# Nanobody design review: an FkbM family methyltransferase from Xanthobacter

Target sequence: MGAAVLADDGGRVINPSHHERGLVAAWLGNAVGTFVDVGAGDPIRGNQTYHLELNGWKGLLIEPSVELAKALETTRKSPVVPVACAGPGAPDTLQLWLLGWEARSHLFPGDQPSGMIRVAARTLDDILAEAGITSFDFLSVDVGGTEADVLSGFTASRFKPRLILVDDRVNFGRSRRLLRAHGYVPVRRTGHNAWFVPRRLARIALADRMTLAWHYGPARLTRRLMRRVMV

Starting nanobody, numbered sequentially along the chain: QVQLQESGGGLVQAGGSLRLSCAASGSGGSYSRMGWYRQAPGKEREFVAAIRFAGTTNYADSVKGRFTISRDNAKNTVYLQMNSLKPEDTAVYYCAVTLLSDYDNDYWGQGTQVTVSS

Backbone model:
Amino acid sequence: MGAAVLADDGGRVINPSHHERGLVAAWLGNAVGTFVDVGAGDPIRGNQTYHLELNGWKGLLIEPSVELAKALETTRKSPVVPVACAGPGAPDTLQLWLLGWEARSHLFPGDQPSGMIRVAARTLDDILAEAGITSFDFLSVDVGGTEADVLSGFTASRFKPRLILVDDRVNFGRSRRLLRAHGYVPVRRTGHNAWFVPRRLARIALADRMTLAWHYGPARLTRRLMRRVMV
Amino acid sequence: QVQLQESGGGLVQAGGSLRLSCAASGSGGSYSRMGWYRQAPGKEREFVAAIRFAGTTNYADSVKGRFTISRDNAKNTVYLQMNSLKPEDTAVYYCAVTLLSDYDNDYWGQGTQVTVSS
Repeated sequence: MGAAVLADDGGRVINPSHHERGLVAAWLGNAVGTFVDVGAGDPIRGNQTYHLELNGWKGLLIEPSVELAKALETTRKSPVVPVACAGPGAPDTLQLWLLGWEARSHLFPGDQPSGMIRVAARTLDDILAEAGITSFDFLSVDVGGTEADVLSGFTASRFKPRLILVDDRVNFGRSRRLLRAHGYVPVRRTGHNAWFVPRRLARIALADRMTLAWHYGPARLTRRLMRRVMV
Repeated sequence: QVQLQESGGGLVQAGGSLRLSCAASGSGGSYSRMGWYRQAPGKEREFVAAIRFAGTTNYADSVKGRFTISRDNAKNTVYLQMNSLKPEDTAVYYCAVTLLSDYDNDYWGQGTQVTVSS
């Protein structure tokens, strides 16, 4: 009894990151592909691409934190790029807040940064070109608040990933507009990630339609109205 | 096409120090790994030290504790600080790099002579 025990009913009820990784793998199917992981973070724990790498996928791990980037280099087989992804016209370097091992440009209420670091900043398009990547299958974007800036430097219609996961906690409206401009539509939400696929691949189950409506329908209008009142 | 310019070699007394540099140019890209090998006359080329894009280092056992590798990603330059040099460190030192876009292939410099006299 005790705490909220994760039940293993068909291997589905564990913590959200374990469930989400299973759903991502099912969407991507059995064929080995290429991933790009922006804000790769911890090499293993809660990582969106580690399980894919174990199954033969190859990819690119982008992480501006020196400590996390070194951990990725030590543990993972895919190349690590120790930079921040930024939009077109951003400076060549950015200052990021340190929160433990993480480095972010956005602070949430209650965050207590221990310092700042200066890191190289590049657009995702430029990083992909340097890595010789002309197309790939799976994009994960989780950078702690500046996902829309990352997406503003990414030409999704050129590289054509089959699936994009984007953290939806900050500036999701801009992220959605940027991806829609490249023909990507939301089809699912798991945890705090919105799932985007090319329009012609969009298949939305009834449960996912209800989840999208709840998180991005009336609640979005309410959050917009609250911003106007509370400013 | 990658071009590597090594510098900093020379003659030094045993116990002394030297700092090697290698500047990489010509590719327009980033380097996933940069490092140093050495070859003494009549011997096979051997690994000395390497540093990866985020700063993870590896050293040959024979130089660990005496040599320190570092890199400046903005300048695409790798450095080898060699302290407590011994006559057996005498060799031609070669810079080697790997492009981010071509992870399986190394590019090599022309080498720089290091001579450690007793």

Every structure and binding outcome here comes from a computed prediction, not a measurement.

## Candidate 1: G29H, A54Y, T56Q

Binder G29 grazes target E130, A54 rests against target A69, K70, E73 and P82, and T56 hydrogen-bonds to E73. Put simply, these mutations are predicted to make the binder stick far less tightly. No reliable pose emerges. Tyrosine may crowd the target helix, though its effect is not isolated.

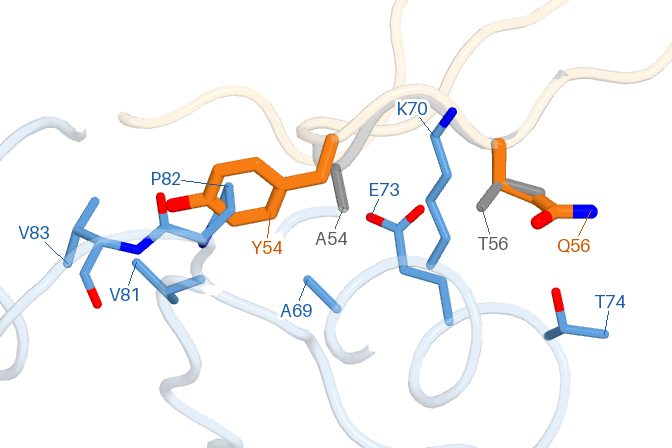
A54Y and T56Q overlaid near target A69, K70, E73 and P82, with old side chains gray, new ones orange and target residues blue. Throughout, dashed lines are the polar contacts of just the one model drawn; the text goes by what most predictions agree on, which may be fewer bonds.

## Candidate 2: F53L, L100W, S101D

Binder F53 covers target V81 and P82, L100 meets target V81, E130 and A131, and S101 touches A131. Predicted affinity stands far below that of the parent, still the starting design. The pose is uncertain, possibly because reshaping this largely nonpolar contact and adding a charge spoils the fit.

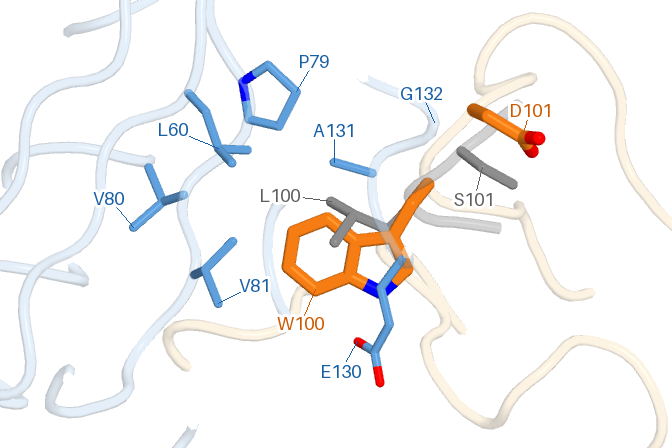
L100W and S101D overlaid near target V81, E130 and A131.

## Candidate 3: G28N, S30R, D106Y

Binder G28 brushes target E130, S30 hydrogen-bonds to it, and D106 has no lasting contact. Modelled binding surpasses the parent's, and this candidate becomes the parent.

R30 forms a salt bridge and a backbone hydrogen bond with E130. The pose shifts, bringing binder S32 onto target P79 and binder R52 to the backbone of target R76 and K77. R30 is the likeliest contributor, since N28 only skims the target and Y106 makes no steady contact.

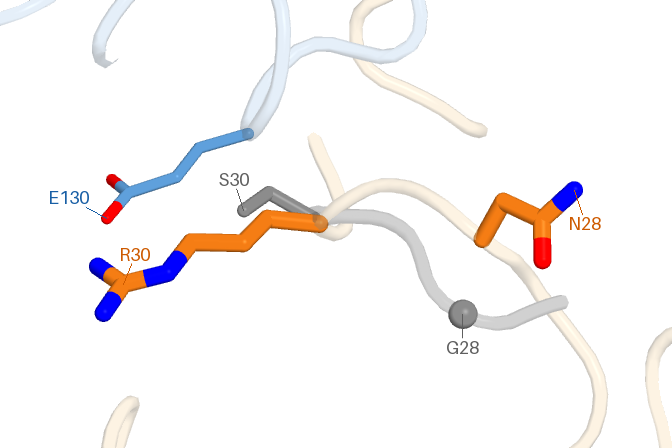
S30R and G28N near target E130, with the earlier binder laid onto the variant's pose.

## Candidate 4: G55Q, L100G, Y103F

Binder G55 grazes target E73, and L100 now rests on target P79 and A131. Binder Y103 lies against target K58 and K77 through P79, hydrogen-bonding to S78 and the G59 backbone. Carrying these mutations, the binder forms a far weaker predicted interaction. No dependable pose results, perhaps because both leucine's packing and tyrosine's hydroxyl are gone.

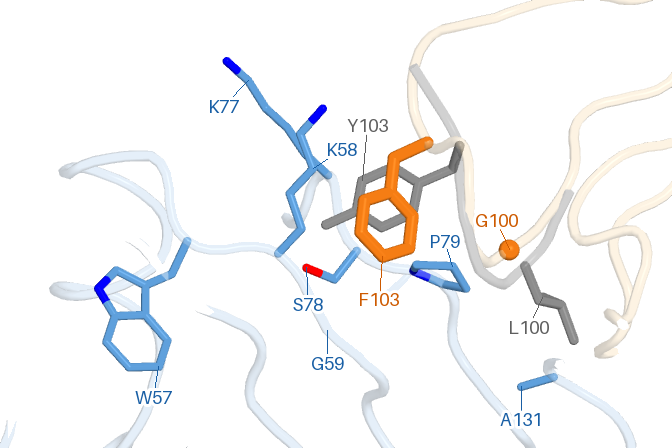
Y103F and L100G beside target G59, S78, P79 and A131.

## Candidate 5: G29T, R30E

Binder G29 skims target E130 through G132, while R30 pairs with E130. Modelled in complex, this variant appears a much weaker binder. T29 contacts target A131 and G132, and E30 gains a salt bridge to target R122 but sits close to E130. Repulsion between the two carboxylates plausibly outweighs the new contacts.

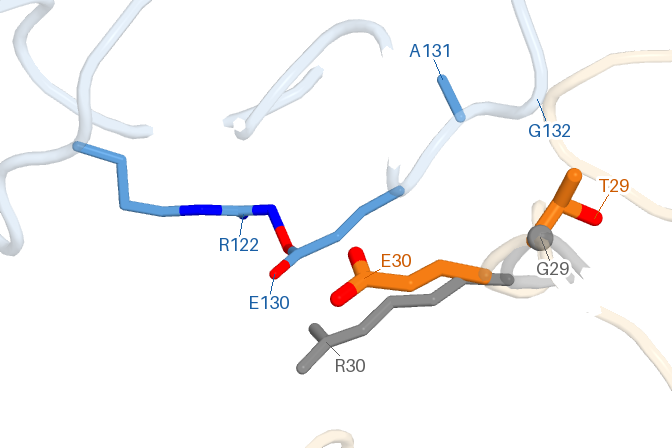
R30E and G29T beside target R122, E130, A131 and G132.

## Candidate 6: R52Q, T56R, Y103H

Binder R52 hydrogen-bonds to the target backbone at E73, R76 and K77, T56 to target E73, and Y103 to target G59 and S78. In short, the variant is expected to hold far less tightly.

Q52 bonds only to E73, R56 trades its side-chain bond from E73 to target T74, and H103 bonds to the K77 backbone instead of G59 and S78. A new salt bridge from binder D102 to target K58 apparently cannot offset the disrupted network.

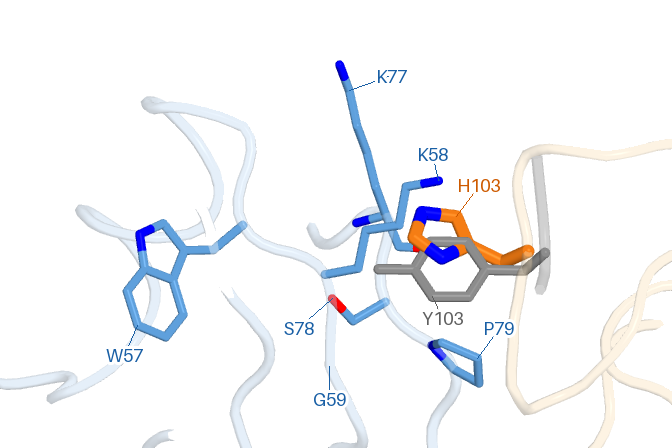
Y103H beside target K58, G59, K77, S78 and P79.

## Candidate 7: A54R, L100A, D104A

Binder A54 touches target E73 and P82, L100 touches target P79 and A131, and D104 forms a salt bridge with target K58. Computed affinity falls far below the parent's, with no trustworthy pose. Crowding at 54, reduced packing at 100 and the lost charge pair could each contribute.

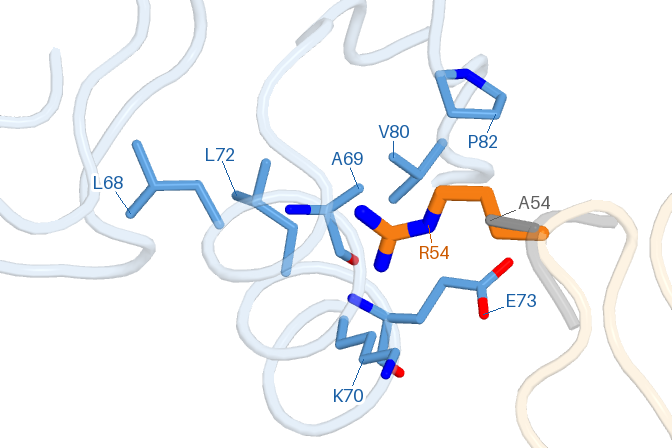
A54R overlaid near target A69, K70, E73 and P82.

## Candidate 8: R30S, R52Y, Y103H

Binder R30 pairs with target E130, while binder R52 and Y103 hold the target loop spanning R76 to P79. Predicted binding trails the parent's. S30 keeps a hydrogen bond to E130 without the salt bridge, Y52 merely leans on target E73, and H103 again misses target G59 and S78. These polar losses probably outweigh the packing gained elsewhere.

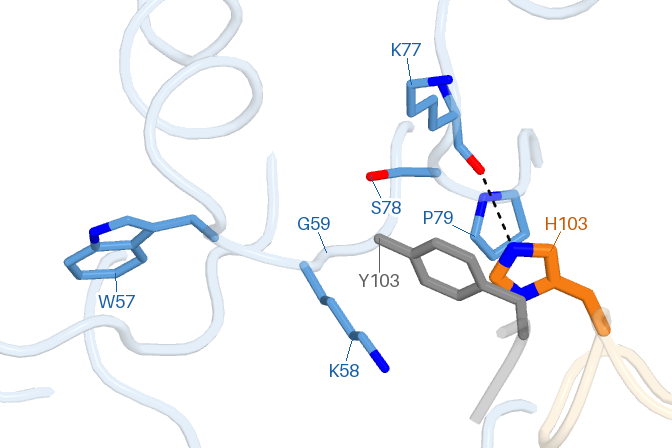
Y103H with target G59, K77, S78 and P79.

## Candidate 9: Y103Q, D104W

Binder Y103 lies along target K58 and the P79 loop, and binder D104 pairs with K58. With both replaced, the modelled interaction is far weaker and the pose unresolved. Removing the ring and its neighbouring negative charge may undo CDR3's hold on this patch.

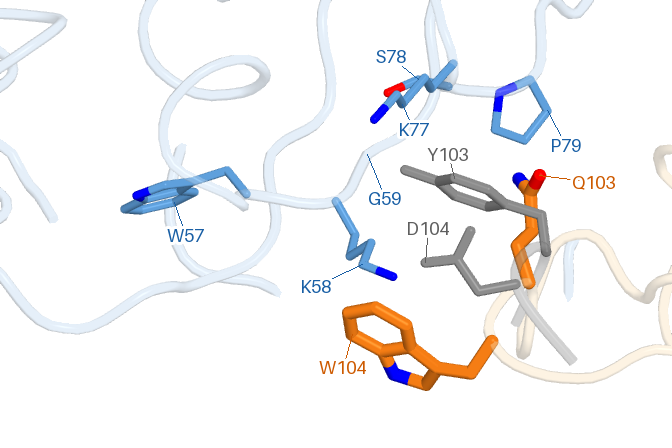
Y103Q and D104W overlaid near target W57, K58, S78 and P79.

## Candidate 10: F53V, L100P, S101F

Binder F53 covers target V81 and P82, L100 meets target P79 and A131, and S101 shares a backbone hydrogen bond with A131. The modelled variant seems about as strong a binder as the parent, which is retained.

In a shifted pose, V53 loses V81 and P100 loses P79. However, F101 reaches target T34, K58, G59, I133 and F136, and binder Y31 meets target V81 and I127. The new packing may balance the losses.

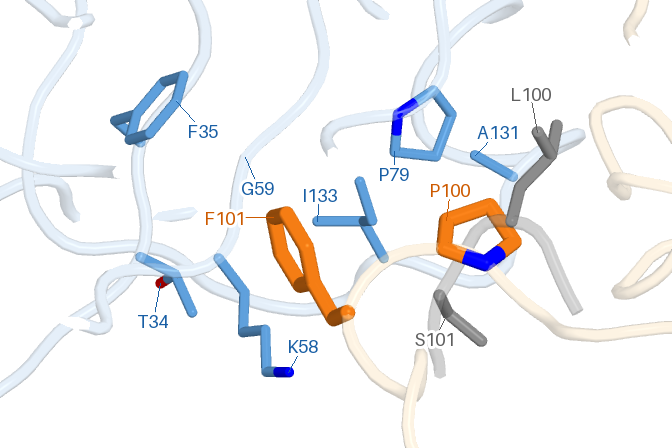
S101F and L100P among target T34, K58, G59, A131 and I133.

## Candidate 11: G29L, A54F, L100P

Binder G29 skims target E130 through G132, A54 meets target E73 and P82, and L100 meets target P79 and A131. These mutations make the binder stick less tightly in the prediction.

L29 has no steady contact, P100 keeps leucine's partners, and F54 adds target A69 and K70. Yet binder F53 leaves target V81, and binder R30 loses its backbone bond to E130 and nears positively charged target R122. Accommodating the ring may unsettle these other contacts.

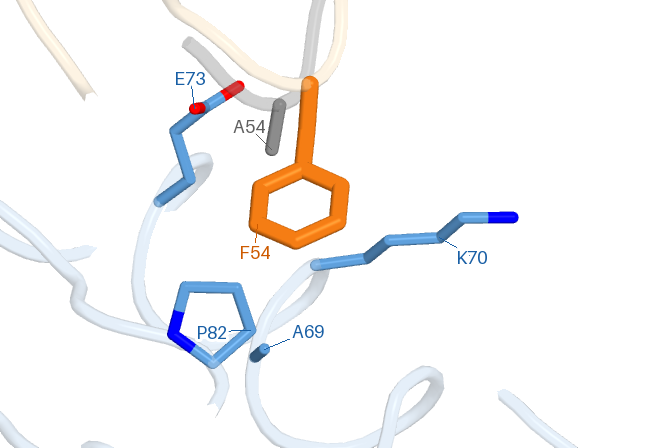
A54F near target A69, K70, E73 and P82, with the parent laid onto the variant's pose.

## Candidate 12: R30S, S101G

Binder R30 pairs with target E130, and S101 contacts target A131 and G132. Expected affinity lands far below the parent's. S30 hardly reaches E130, G101 keeps only the backbone bond to A131, and binder R52 releases target R76 and K77. This reverses much of what candidate 3 gained, suggesting that a larger residue at 30 can help support the pose.

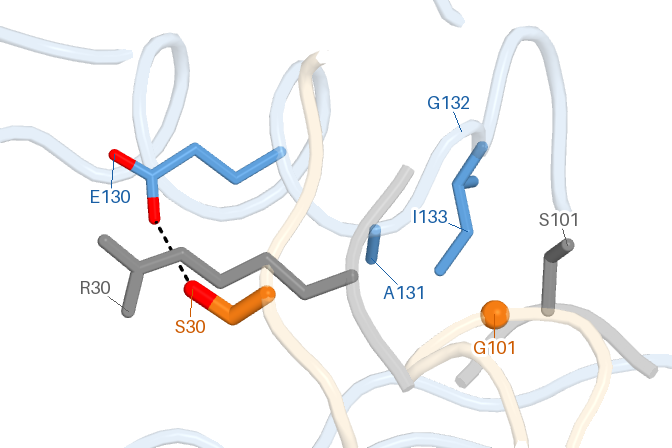
S101G and R30S beside target E130, A131 and G132.

## Candidate 13: L100M, Y103I

Binder L100 sits on target P79 and A131, while Y103 lies along the P79 loop and bonds to target G59 and S78. Computed binding exceeds the parent's, so both mutations carry forward.

M100 adds target V81 to leucine's contacts, while I103 touches target K77 and P79 without hydrogen bonds. Flexible methionine may fit the nonpolar patch better, although neither mutation is tested alone. Tyrosine's hydrogen bonds appear dispensable in this combination.

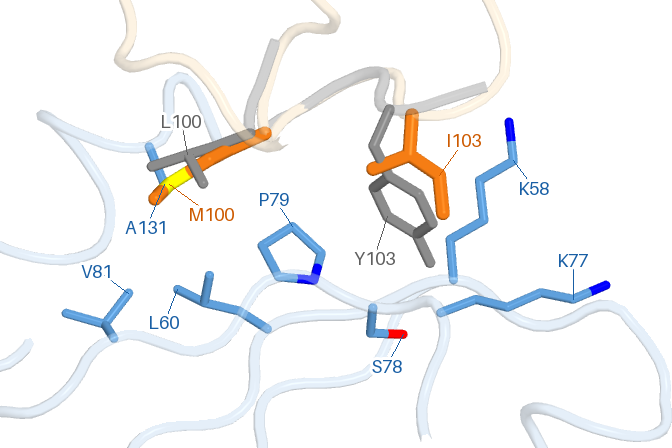
Y103I and L100M beside target K77, P79, V81 and A131.

## Candidate 14: R30Y, G55Y, I103Y

Binder R30 pairs with target E130, G55 bonds through its backbone to target E73, and I103 touches target K77 and P79. Carrying these mutations, the binder forms a stronger predicted interaction and becomes the parent.

Y30 gives up the salt bridge but keeps the backbone bond to E130 and spreads over target V81, I127 and A131, suggesting that packing can replace charge here. Binder G29 also bonds to the E130 backbone. Y103 regains target G59 and S78, and Y55 adds no new contact, so positions 30 and 103 are the likelier sources of the gain.

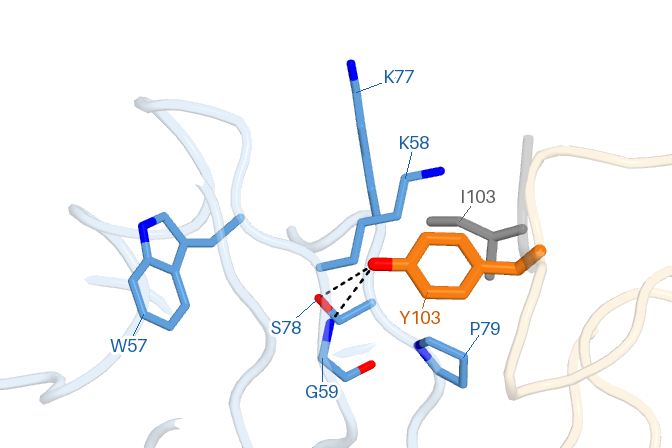
I103Y beside target K58, G59, S78 and P79.

## Candidate 15: T56V, Y103R

Binder T56 hydrogen-bonds to target E73, and Y103 to target G59 and S78. Modelled with the target, the variant looks a far weaker binder and cannot be placed reliably. Valine lacks threonine's hydroxyl, and arginine may be repelled by target K58 and K77; either could be responsible.

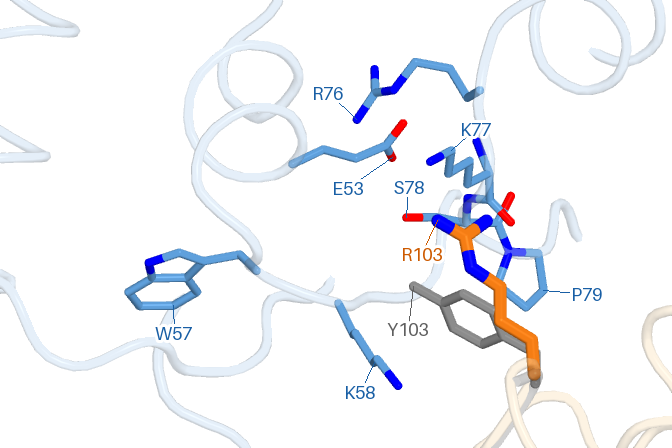
Y103R overlaid near target K58, R76, K77 and P79.

## The resulting design

Candidate 14 is the best overall, with a confidently modelled interface and far stronger predicted binding than the start. Its net mutations are G28N, S30Y, G55Y, L100M and D106Y.

Final sequence: QVQLQESGGGLVQAGGSLRLSCAASGSNGYYSRMGWYRQAPGKEREFVAAIRFAYTTNYADSVKGRFTISRDNAKNTVYLQMNSLKPEDTAVYYCAVTLMSDYDNYYWGQGTQVTVSS

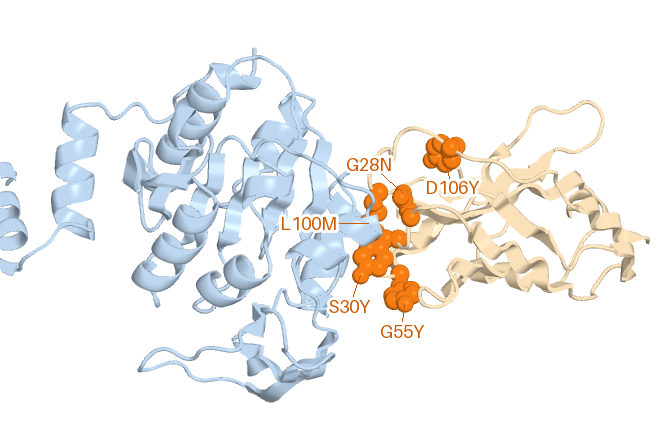
The final complex, with the target pale blue, the binder pale orange and side chains that differ from the start as orange spheres.

## What the predictions favor

Every candidate combines mutations, so preferences at single positions are inferences. The predictions favor covering the target's nonpolar patch of P79, V81, P82, I127 and A131 with aromatic residues at binder positions 30 and 53 and a flexible hydrophobic one at 100.

Around that patch, they favor polar anchors: binder R52 for the target loop backbone, T56's hydroxyl for target E73, and D104's negative charge for target K58. Binder position 103 suits tyrosine, with isoleucine workable alongside M100.

Among binder substitutions, they argue against an acid or a return to serine at 30, bulk at 54, replacing R52 or T56, glycine, alanine or tryptophan at 100, and histidine, glutamine or arginine at 103.